# A nanobody against a DUF982 protein

The nanobody covers a mixed surface on a DUF982 domain-containing protein from the Rhizobium/Agrobacterium group. Strands, helices and loops meet here, placing acidic, basic and hydrophobic side chains close to exposed backbone. All structures and binding outcomes here are computed rather than measured.

Target: MTEIIRINLRTRWEDPVRVIAADERIDTIVGPGDALAFLVTRWRGLKGPSYKIARKSCQDALRGHVGTALSRAHFITACLDADILE

Starting nanobody: QVQLVESGGGLVQAGGSLRLSCAASGRTFDIRAVGWFRQAPGKERESVAAITLINGVTHYADSVKGRFTISRDNSKNTVYLQMNSLKPEDTAVYYCAARDRPGGLGPESFEYWGQGTQVTVSS

Predicted structure:
Amino acid sequence: MTEIIRINLRTRWEDPVRVIAADERIDTIVGPGDALAFLVTRWRGLKGPSYKIARKSCQDALRGHVGTALSRAHFITACLDADILE
Amino acid sequence: QVQLVESGGGLVQAGGSLRLSCAASGRTFDIRAVGWFRQAPGKERESVAAITLINGVTHYADSVKGRFTISRDNSKNTVYLQMNSLKPEDTAVYYCAARDRPGGLGPESFEYWGQGTQVTVSS
Repeated sequence: MTEIIRINLRTRWEDPVRVIAADERIDTIVGPGDALAFLVTRWRGLKGPSYKIARKSCQDALRGHVGTALSRAHFITACLDADILE
Repeated sequence: QVQLVESGGGLVQAGGSLRLSCAASGRTFDIRAVGWFRQAPGKERESVAAITLINGVTHYADSVKGRFTISRDNSKNTVYLQMNSLKPEDTAVYYCAARDRPGGLGPESFEYWGQGTQVTVSS
């Protein structure tokens, strides 16, 4: 029997991640759906290995394939590598 | 506050190699990221490679992966772009850019720009 973790687009991480966009705006990213939207629409510049891992991890979290805490850790790593963490 | 000077551009045959240098002067201790960008005639400026200095992570455009390498030397005021297996499509003015604040690796995030160096790859 397979257990499926149900995640909607509004699922939240326990702690948000604050990022600094190119226009110096601070965005507060509250969950894997929010993170995926940022990665797709707000990410500027090169997309390294950690970006690709974070994008897949957030997609997988929304489909219930992985836990939401892992998607947060992967998103933080991508942001750190691109030097956009607050 | 920071001046950037590119060098090493020129004319090279397809398949050849060039090494670009980006020498920084001024308040270089505050630099957080350095990037290489290029602009071909009639095209928008595009990101080529970047290095974030806090953790030394390098980033590359898919079109140059495996052919180009960004690095910095031990003196820490010069960043290089080694360009191997050059193609005519690599022909462009190459710019070095730096930033001293967080903000990602797109060209809009970079405050300091060199004047550019021409790279021309003949077929």

Numbering runs sequentially along each chain, not by an antibody scheme. Every mutation is in the nanobody, whose binding loops are CDR1, CDR2 and CDR3. Each variant is made from the running best, initially the starting design, and compared with it.

## Around target Asp83 and Ala82

Changing arginine 32 to tyrosine in CDR1 gives a large predicted loss. Arg32 lies against target Asp83 and forms a salt bridge with it, whereas the variant cannot be placed reliably. Tyrosine has no positive charge, which probably makes it a poor substitute beside this carboxylate.

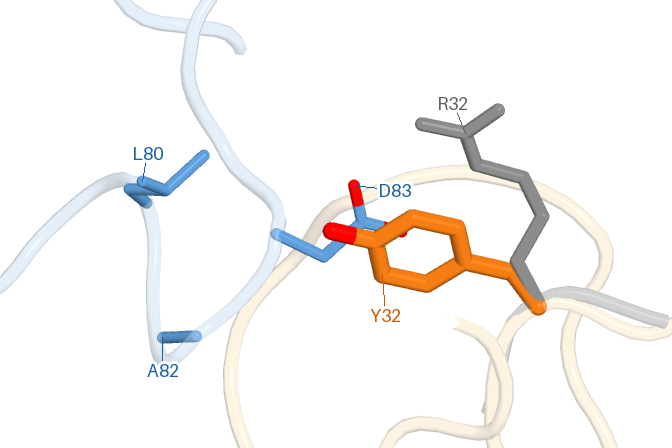
Arginine 32 to tyrosine, overlaid on the earlier pose near target Asp83, with the old side chain gray, the new one orange and target residues blue. Dashes in these pictures mark polar contacts in a single prediction; some don't hold up in repeat predictions, and the text doesn't count them.

With arginine 99 to glutamine, leucine 105 to isoleucine and serine 109 to aspartate, all in CDR3, predicted affinity falls sharply. Arg99 pairs with target Asp83 and hydrogen-bonds to the backbone of target Ala82, Leu105 rests on that alanine, and Ser109 grazes target Ala22. No dependable pose emerges. The missing charge is a suspect, but the effects cannot be separated.

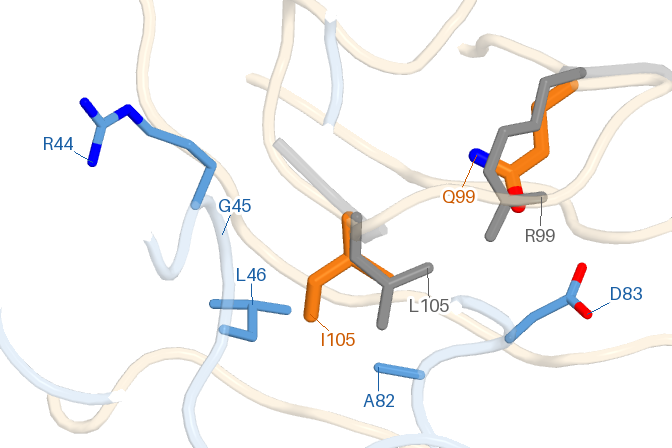
Arginine 99 to glutamine and leucine 105 to isoleucine, overlaid on the earlier pose near target Leu46, Ala82 and Asp83.

## CDR3 between target Ala82 and Glu24

The variant carrying glycine 104 to aspartate is expected to be a much weaker binder. Gly104 only brushes target Ala82, Asp83 and Ile84, yet replacing it leaves the binding mode uncertain. Either charge repulsion or crowding could be responsible.

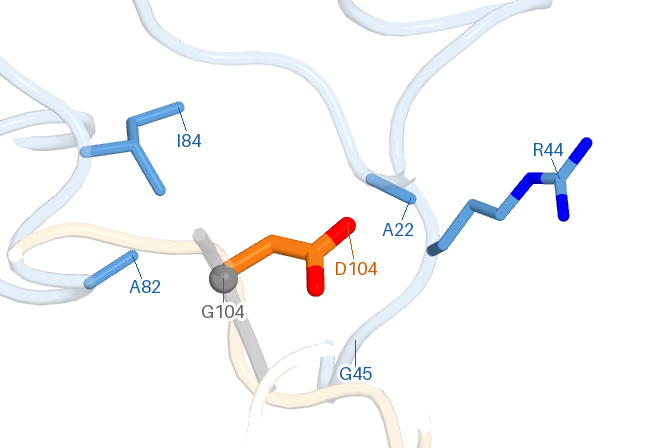
Glycine 104 to aspartate, with target Ala22, Arg44, Ala82 and Ile84.

Glycine 104 to arginine also brings a large predicted loss, again without a trustworthy pose. Since opposite charges fare alike, the loop probably needs glycine's small size or backbone freedom here.

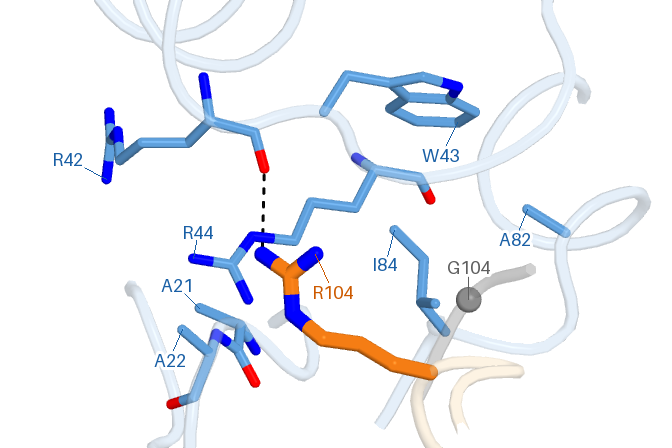
Glycine 104 to arginine, with target Ala22, Trp43, Arg44 and Ile84.

For arginine 101 to histidine, predicted affinity is essentially unchanged. Arg101 packs against target Glu24 in a salt bridge, while histidine only skims target Glu24 and Asp83. That bridge appears dispensable here, but with no predicted gain the arginine stays.

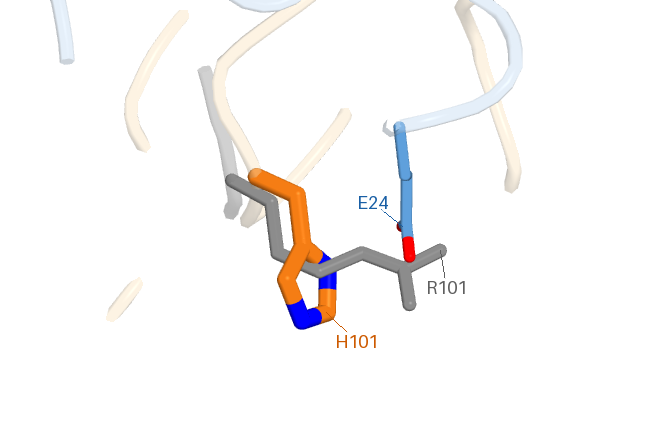
Arginine 101 to histidine, with target Glu24.

Mutating glutamate 111 to arginine produces a predicted gain. Glu111 has no consistent target contact, but arginine forms a salt bridge with target Glu24, plausibly turning mild repulsion into attraction. Nanobody Gly103 also gains a backbone hydrogen bond with target Ala22, while Thr52 and Arg99 lose their contacts with target Ala82. This variant becomes the running best.

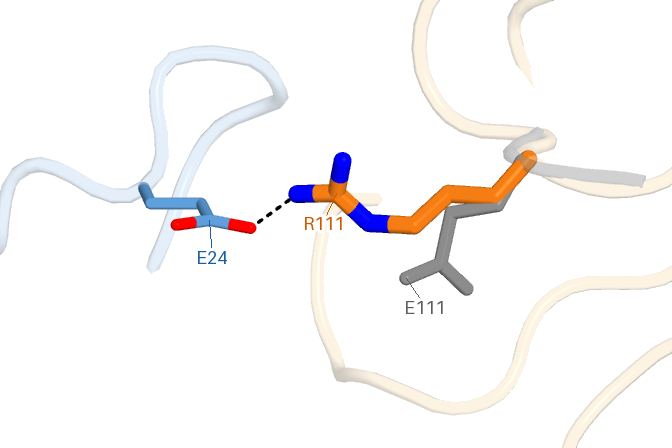
Glutamate 111 to arginine, with target Glu24.

## CDR3 along target Ile20, Ala22 and Arg44

Combining arginine 101 to asparagine, proline 102 to methionine and glutamate 108 to tyrosine causes a steep predicted loss. In the running best, Arg101 pairs with target Glu24, Pro102 rests on target Ile20, and Glu108 lies against target Ala22 and Arg44, forming a salt bridge with the latter. The variant has no reliable pose. Removing complementary charges may matter, though no single mutation can be blamed.

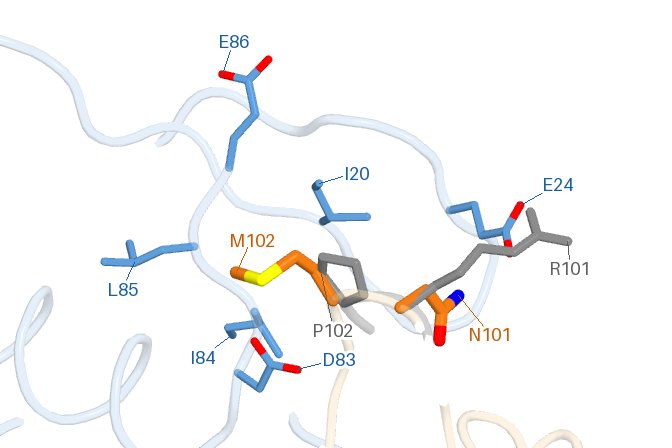
Proline 102 to methionine and arginine 101 to asparagine, overlaid on the earlier pose near target Ile20, Glu24 and Asp83.

Glycine 106 to tryptophan is expected to make a weaker binder. Glycine's backbone hydrogen bond with target Arg44 gives way to packing against target Ala21, Ala22, Arg44 and Ile84. Meanwhile nanobody Gly103 loses its bond to target Ala22, and Glu108 stops packing against target Ala22 and Arg44. The large ring seems to gain its contacts by displacing better ones.

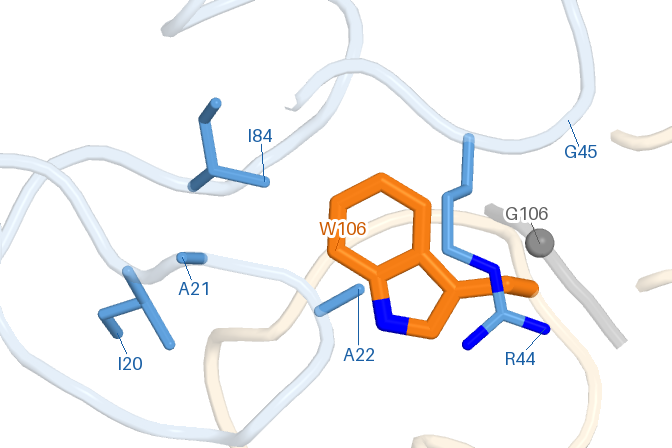
Glycine 106 to tryptophan, with target Ala21, Ala22, Arg44 and Ile84.

Predicted affinity drops heavily with valine 57 to asparagine, glycine 103 to threonine and arginine 111 to tyrosine. Val57 in CDR2 leans on target Asp81, Gly103 makes backbone hydrogen bonds with target Ala22 and Asp83, and Arg111 pairs with target Glu24. The variant's placement is uncertain, and any of these mutations could contribute.

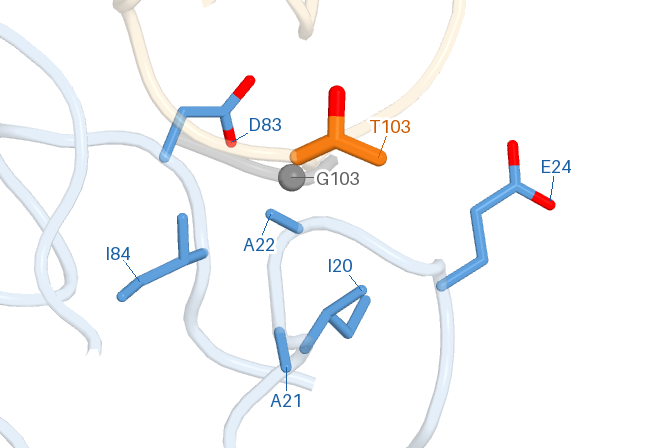
Glycine 103 to threonine, with target Ile20, Ala22 and Asp83.

Proline 102 to glutamate, on its own, yields a large predicted loss. Proline sits against target Ile20, and no credible pose shows what glutamate does there. A negative charge is probably unwelcome so close to target Asp83.

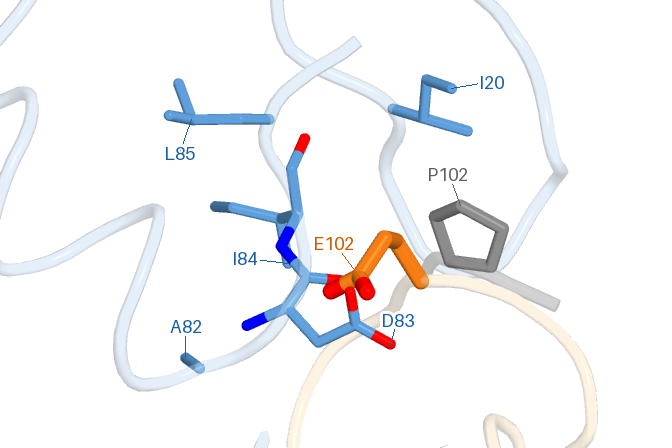
Proline 102 to glutamate, overlaid on the earlier pose near target Ile20, Asp83 and Leu85.

## CDR2 and CDR3 beside target Leu46, Asp81 and Ala82

A variant with threonine 52 to asparagine, leucine 105 to isoleucine and arginine 111 to glutamate is expected to be a far weaker binder. Thr52 in CDR2 hydrogen-bonds to the backbone of target Asp81, Leu105 covers target Ala82, and Arg111 pairs with target Glu24. The new complex is unresolved. Restoring Glu111 undoes an earlier predicted gain, but the other mutations may add to the cost.

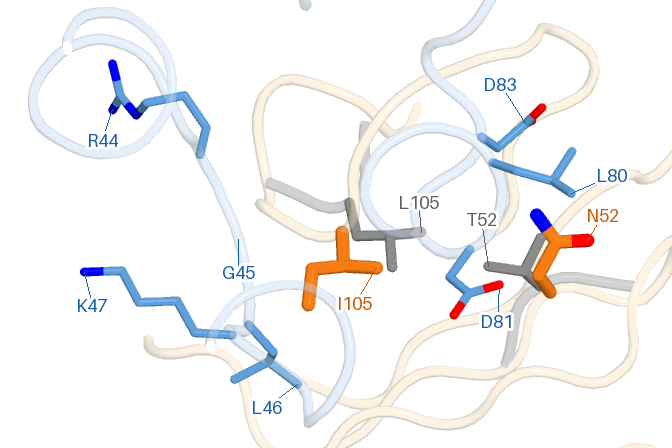
Threonine 52 to asparagine and leucine 105 to isoleucine, overlaid on the earlier pose near target Leu46, Asp81 and Asp83.

Alanine 50 to glycine, proline 102 to glutamate and leucine 105 to tyrosine together give a large predicted loss. The original residues contact target Leu46 (only lightly), Ile20 and Ala82, respectively, and the variant has no convincing pose. Glu102 already carries a heavy predicted penalty alone, so little is learned about the other mutations.

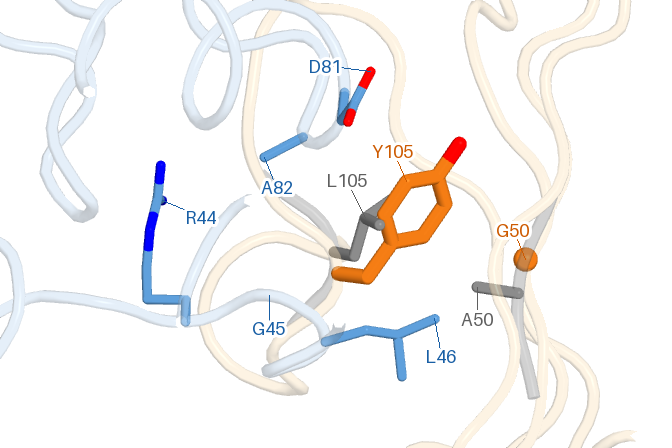
Leucine 105 to tyrosine and alanine 50 to glycine, with target Leu46, Asp81 and Ala82.

When leucine 105 to tryptophan is the only mutation, predicted affinity falls a long way. Leucine fits against target Ala82, while the tryptophan variant cannot be positioned with confidence. Both are hydrophobic, suggesting that size and shape matter here.

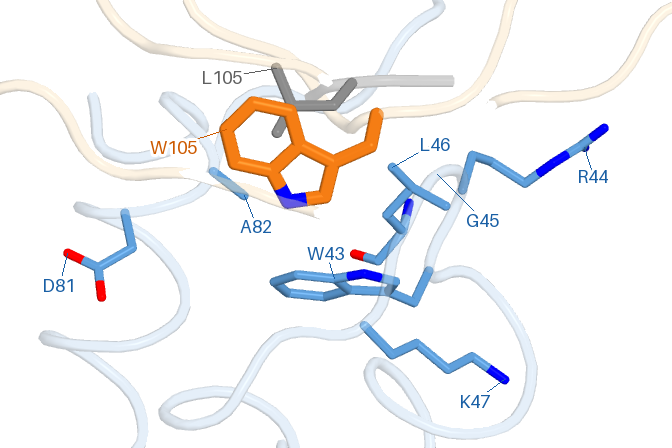
Leucine 105 to tryptophan, overlaid on the earlier pose near target Arg44, Leu46 and Ala82.

Threonine 52 to leucine leads to a large predicted loss. The hydrogen bond to the backbone of target Asp81 is replaced by packing against target Asp81 and Asp83. Nanobody Asn55 also loses its hydrogen bond to target Asp81, although Pro102 gains contact with target Asp83. A bulkier, nonpolar side chain may sit poorly against these carboxylates.

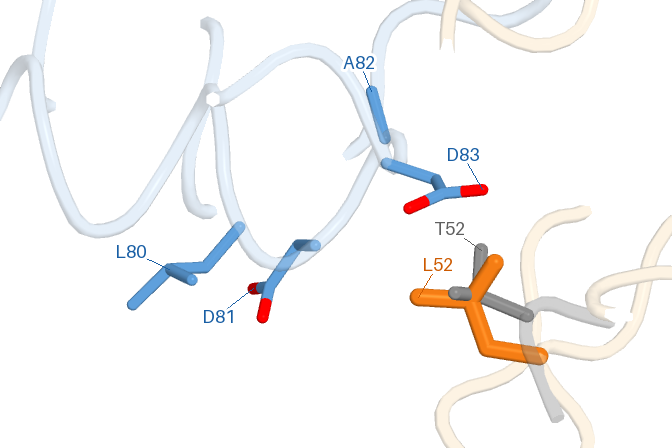
Threonine 52 to leucine, with target Asp81, Ala82 and Asp83.

## The middle of CDR3 and the edge of CDR2

For glycine 103 to methionine, glycine 106 to alanine and serine 109 to leucine, the predicted loss is large. Gly103 bonds backbone to backbone with target Ala22 and Asp83, Gly106 does so with target Arg44, and Ser109 barely reaches target Ala22. All the replacements add bulk, which may crowd the loop, but no reliable pose confirms this.

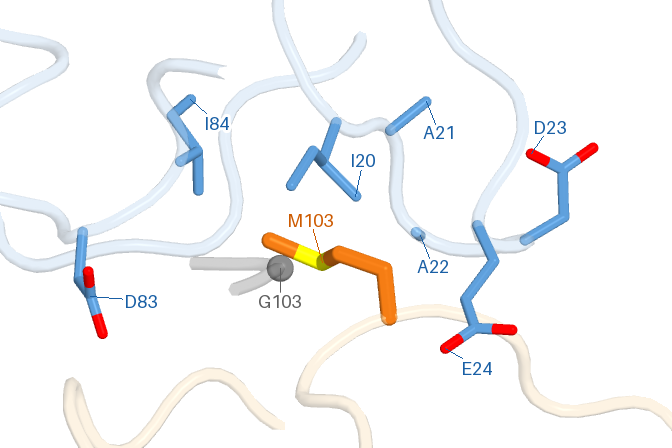
Glycine 103 to methionine, with target Ile20, Ala22 and Asp83.

Glycine 103 to glutamate alone is expected to make a much weaker binder. The variant has no settled pose. Glutamate adds both bulk and negative charge where glycine's backbone approaches target Ala22 and Asp83.

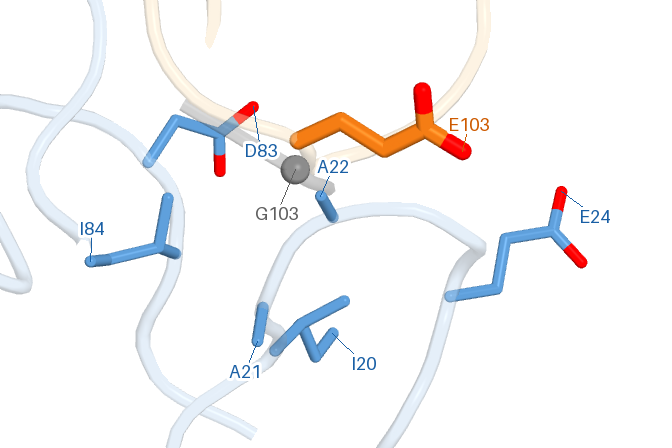
Glycine 103 to glutamate, with target Ala22, Glu24 and Asp83.

With glycine 103 to serine, predicted affinity falls, though less severely. The backbone bonds with target Ala22 and Asp83 disappear, leaving glancing contact with target Ile20, Asp83 and Ile84. Nanobody Thr52 and Arg99 regain contact with target Ala82, and Asp62 pairs with target Lys52, without making up the difference. Even a small side chain apparently disturbs the close backbone fit.

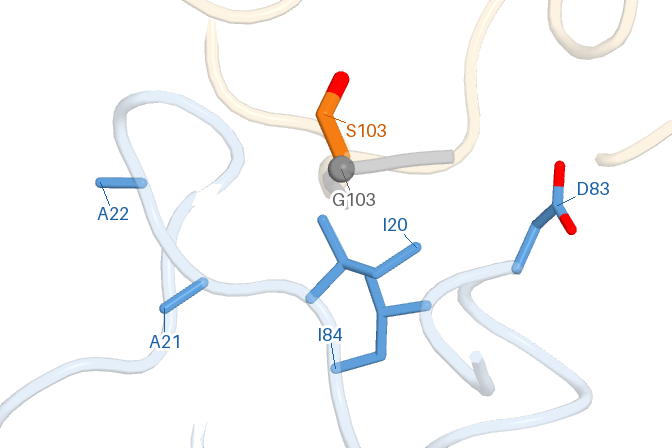
Glycine 103 to serine, with target Ile20, Ala22, Asp83 and Ile84.

The variant with histidine 59 to isoleucine, proline 102 to lysine and proline 107 to glutamate is expected to be a stronger binder, and becomes the running best. In CDR2, Ile59 keeps histidine's contact with target Leu46 but not with target Asp81. Lys102 retains proline's packing against target Ile20, adds contact with target Asp83 and hydrogen-bonds to the backbone of target Leu85. Neither residue at position 107 contacts the target consistently.

Elsewhere, nanobody Asp62 gains a salt bridge with target Lys52, while Thr52 and Asn55 lose their hydrogen bonds to target Asp81, so those bonds seem not to be essential. Lysine plausibly suits this acidic neighbourhood, but the predicted gain belongs to the mutations as a set.

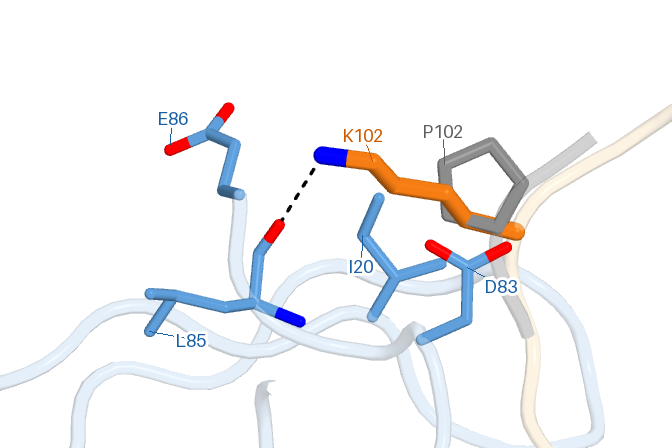
Proline 102 to lysine, with target Ile20, Asp83, Leu85 and Glu86.

## The whole interface

The best design overall carries Ile59, Lys102, Glu107 and Arg111. It is expected to be a much stronger binder than the start, although its modelled interface is only moderately certain.

Final nanobody: QVQLVESGGGLVQAGGSLRLSCAASGRTFDIRAVGWFRQAPGKERESVAAITLINGVTIYADSVKGRFTISRDNSKNTVYLQMNSLKPEDTAVYYCAARDRKGGLGEESFRYWGQGTQVTVSS

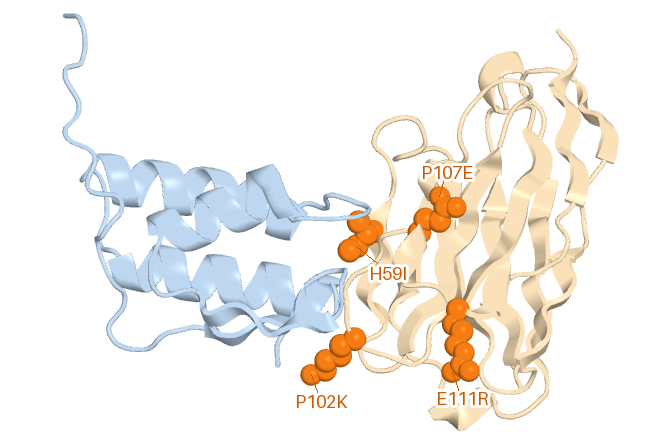
The final complex, with the target pale blue, the nanobody pale orange and side chains that differ from the start as orange spheres.

The predictions favor positive charge facing the target's acidic residues: nanobody Arg32 and Arg99 at target Asp83, with Lys102 alongside. Near target Glu24, histidine can stand in for Arg101, and arginine is preferred to glutamate at 111, although Arg111's salt bridge is not evident in the final model. Nanobody Glu108 and Asp62 complement target Arg44 and Lys52, though neither is tested alone.

The predictions also favor glycine at nanobody positions 103, 104 and 106, probably to let CDR3 lie close to the target's backbone. Medium-sized aliphatic side chains supply packing: nanobody Leu105 on target Ala82, Ile59 on target Leu46 and Val57 on target Asp81. The changes to avoid, on these predictions, are side chains at those glycines, tyrosine at 32, leucine at 52, glutamate at 102 and tryptophan at 105.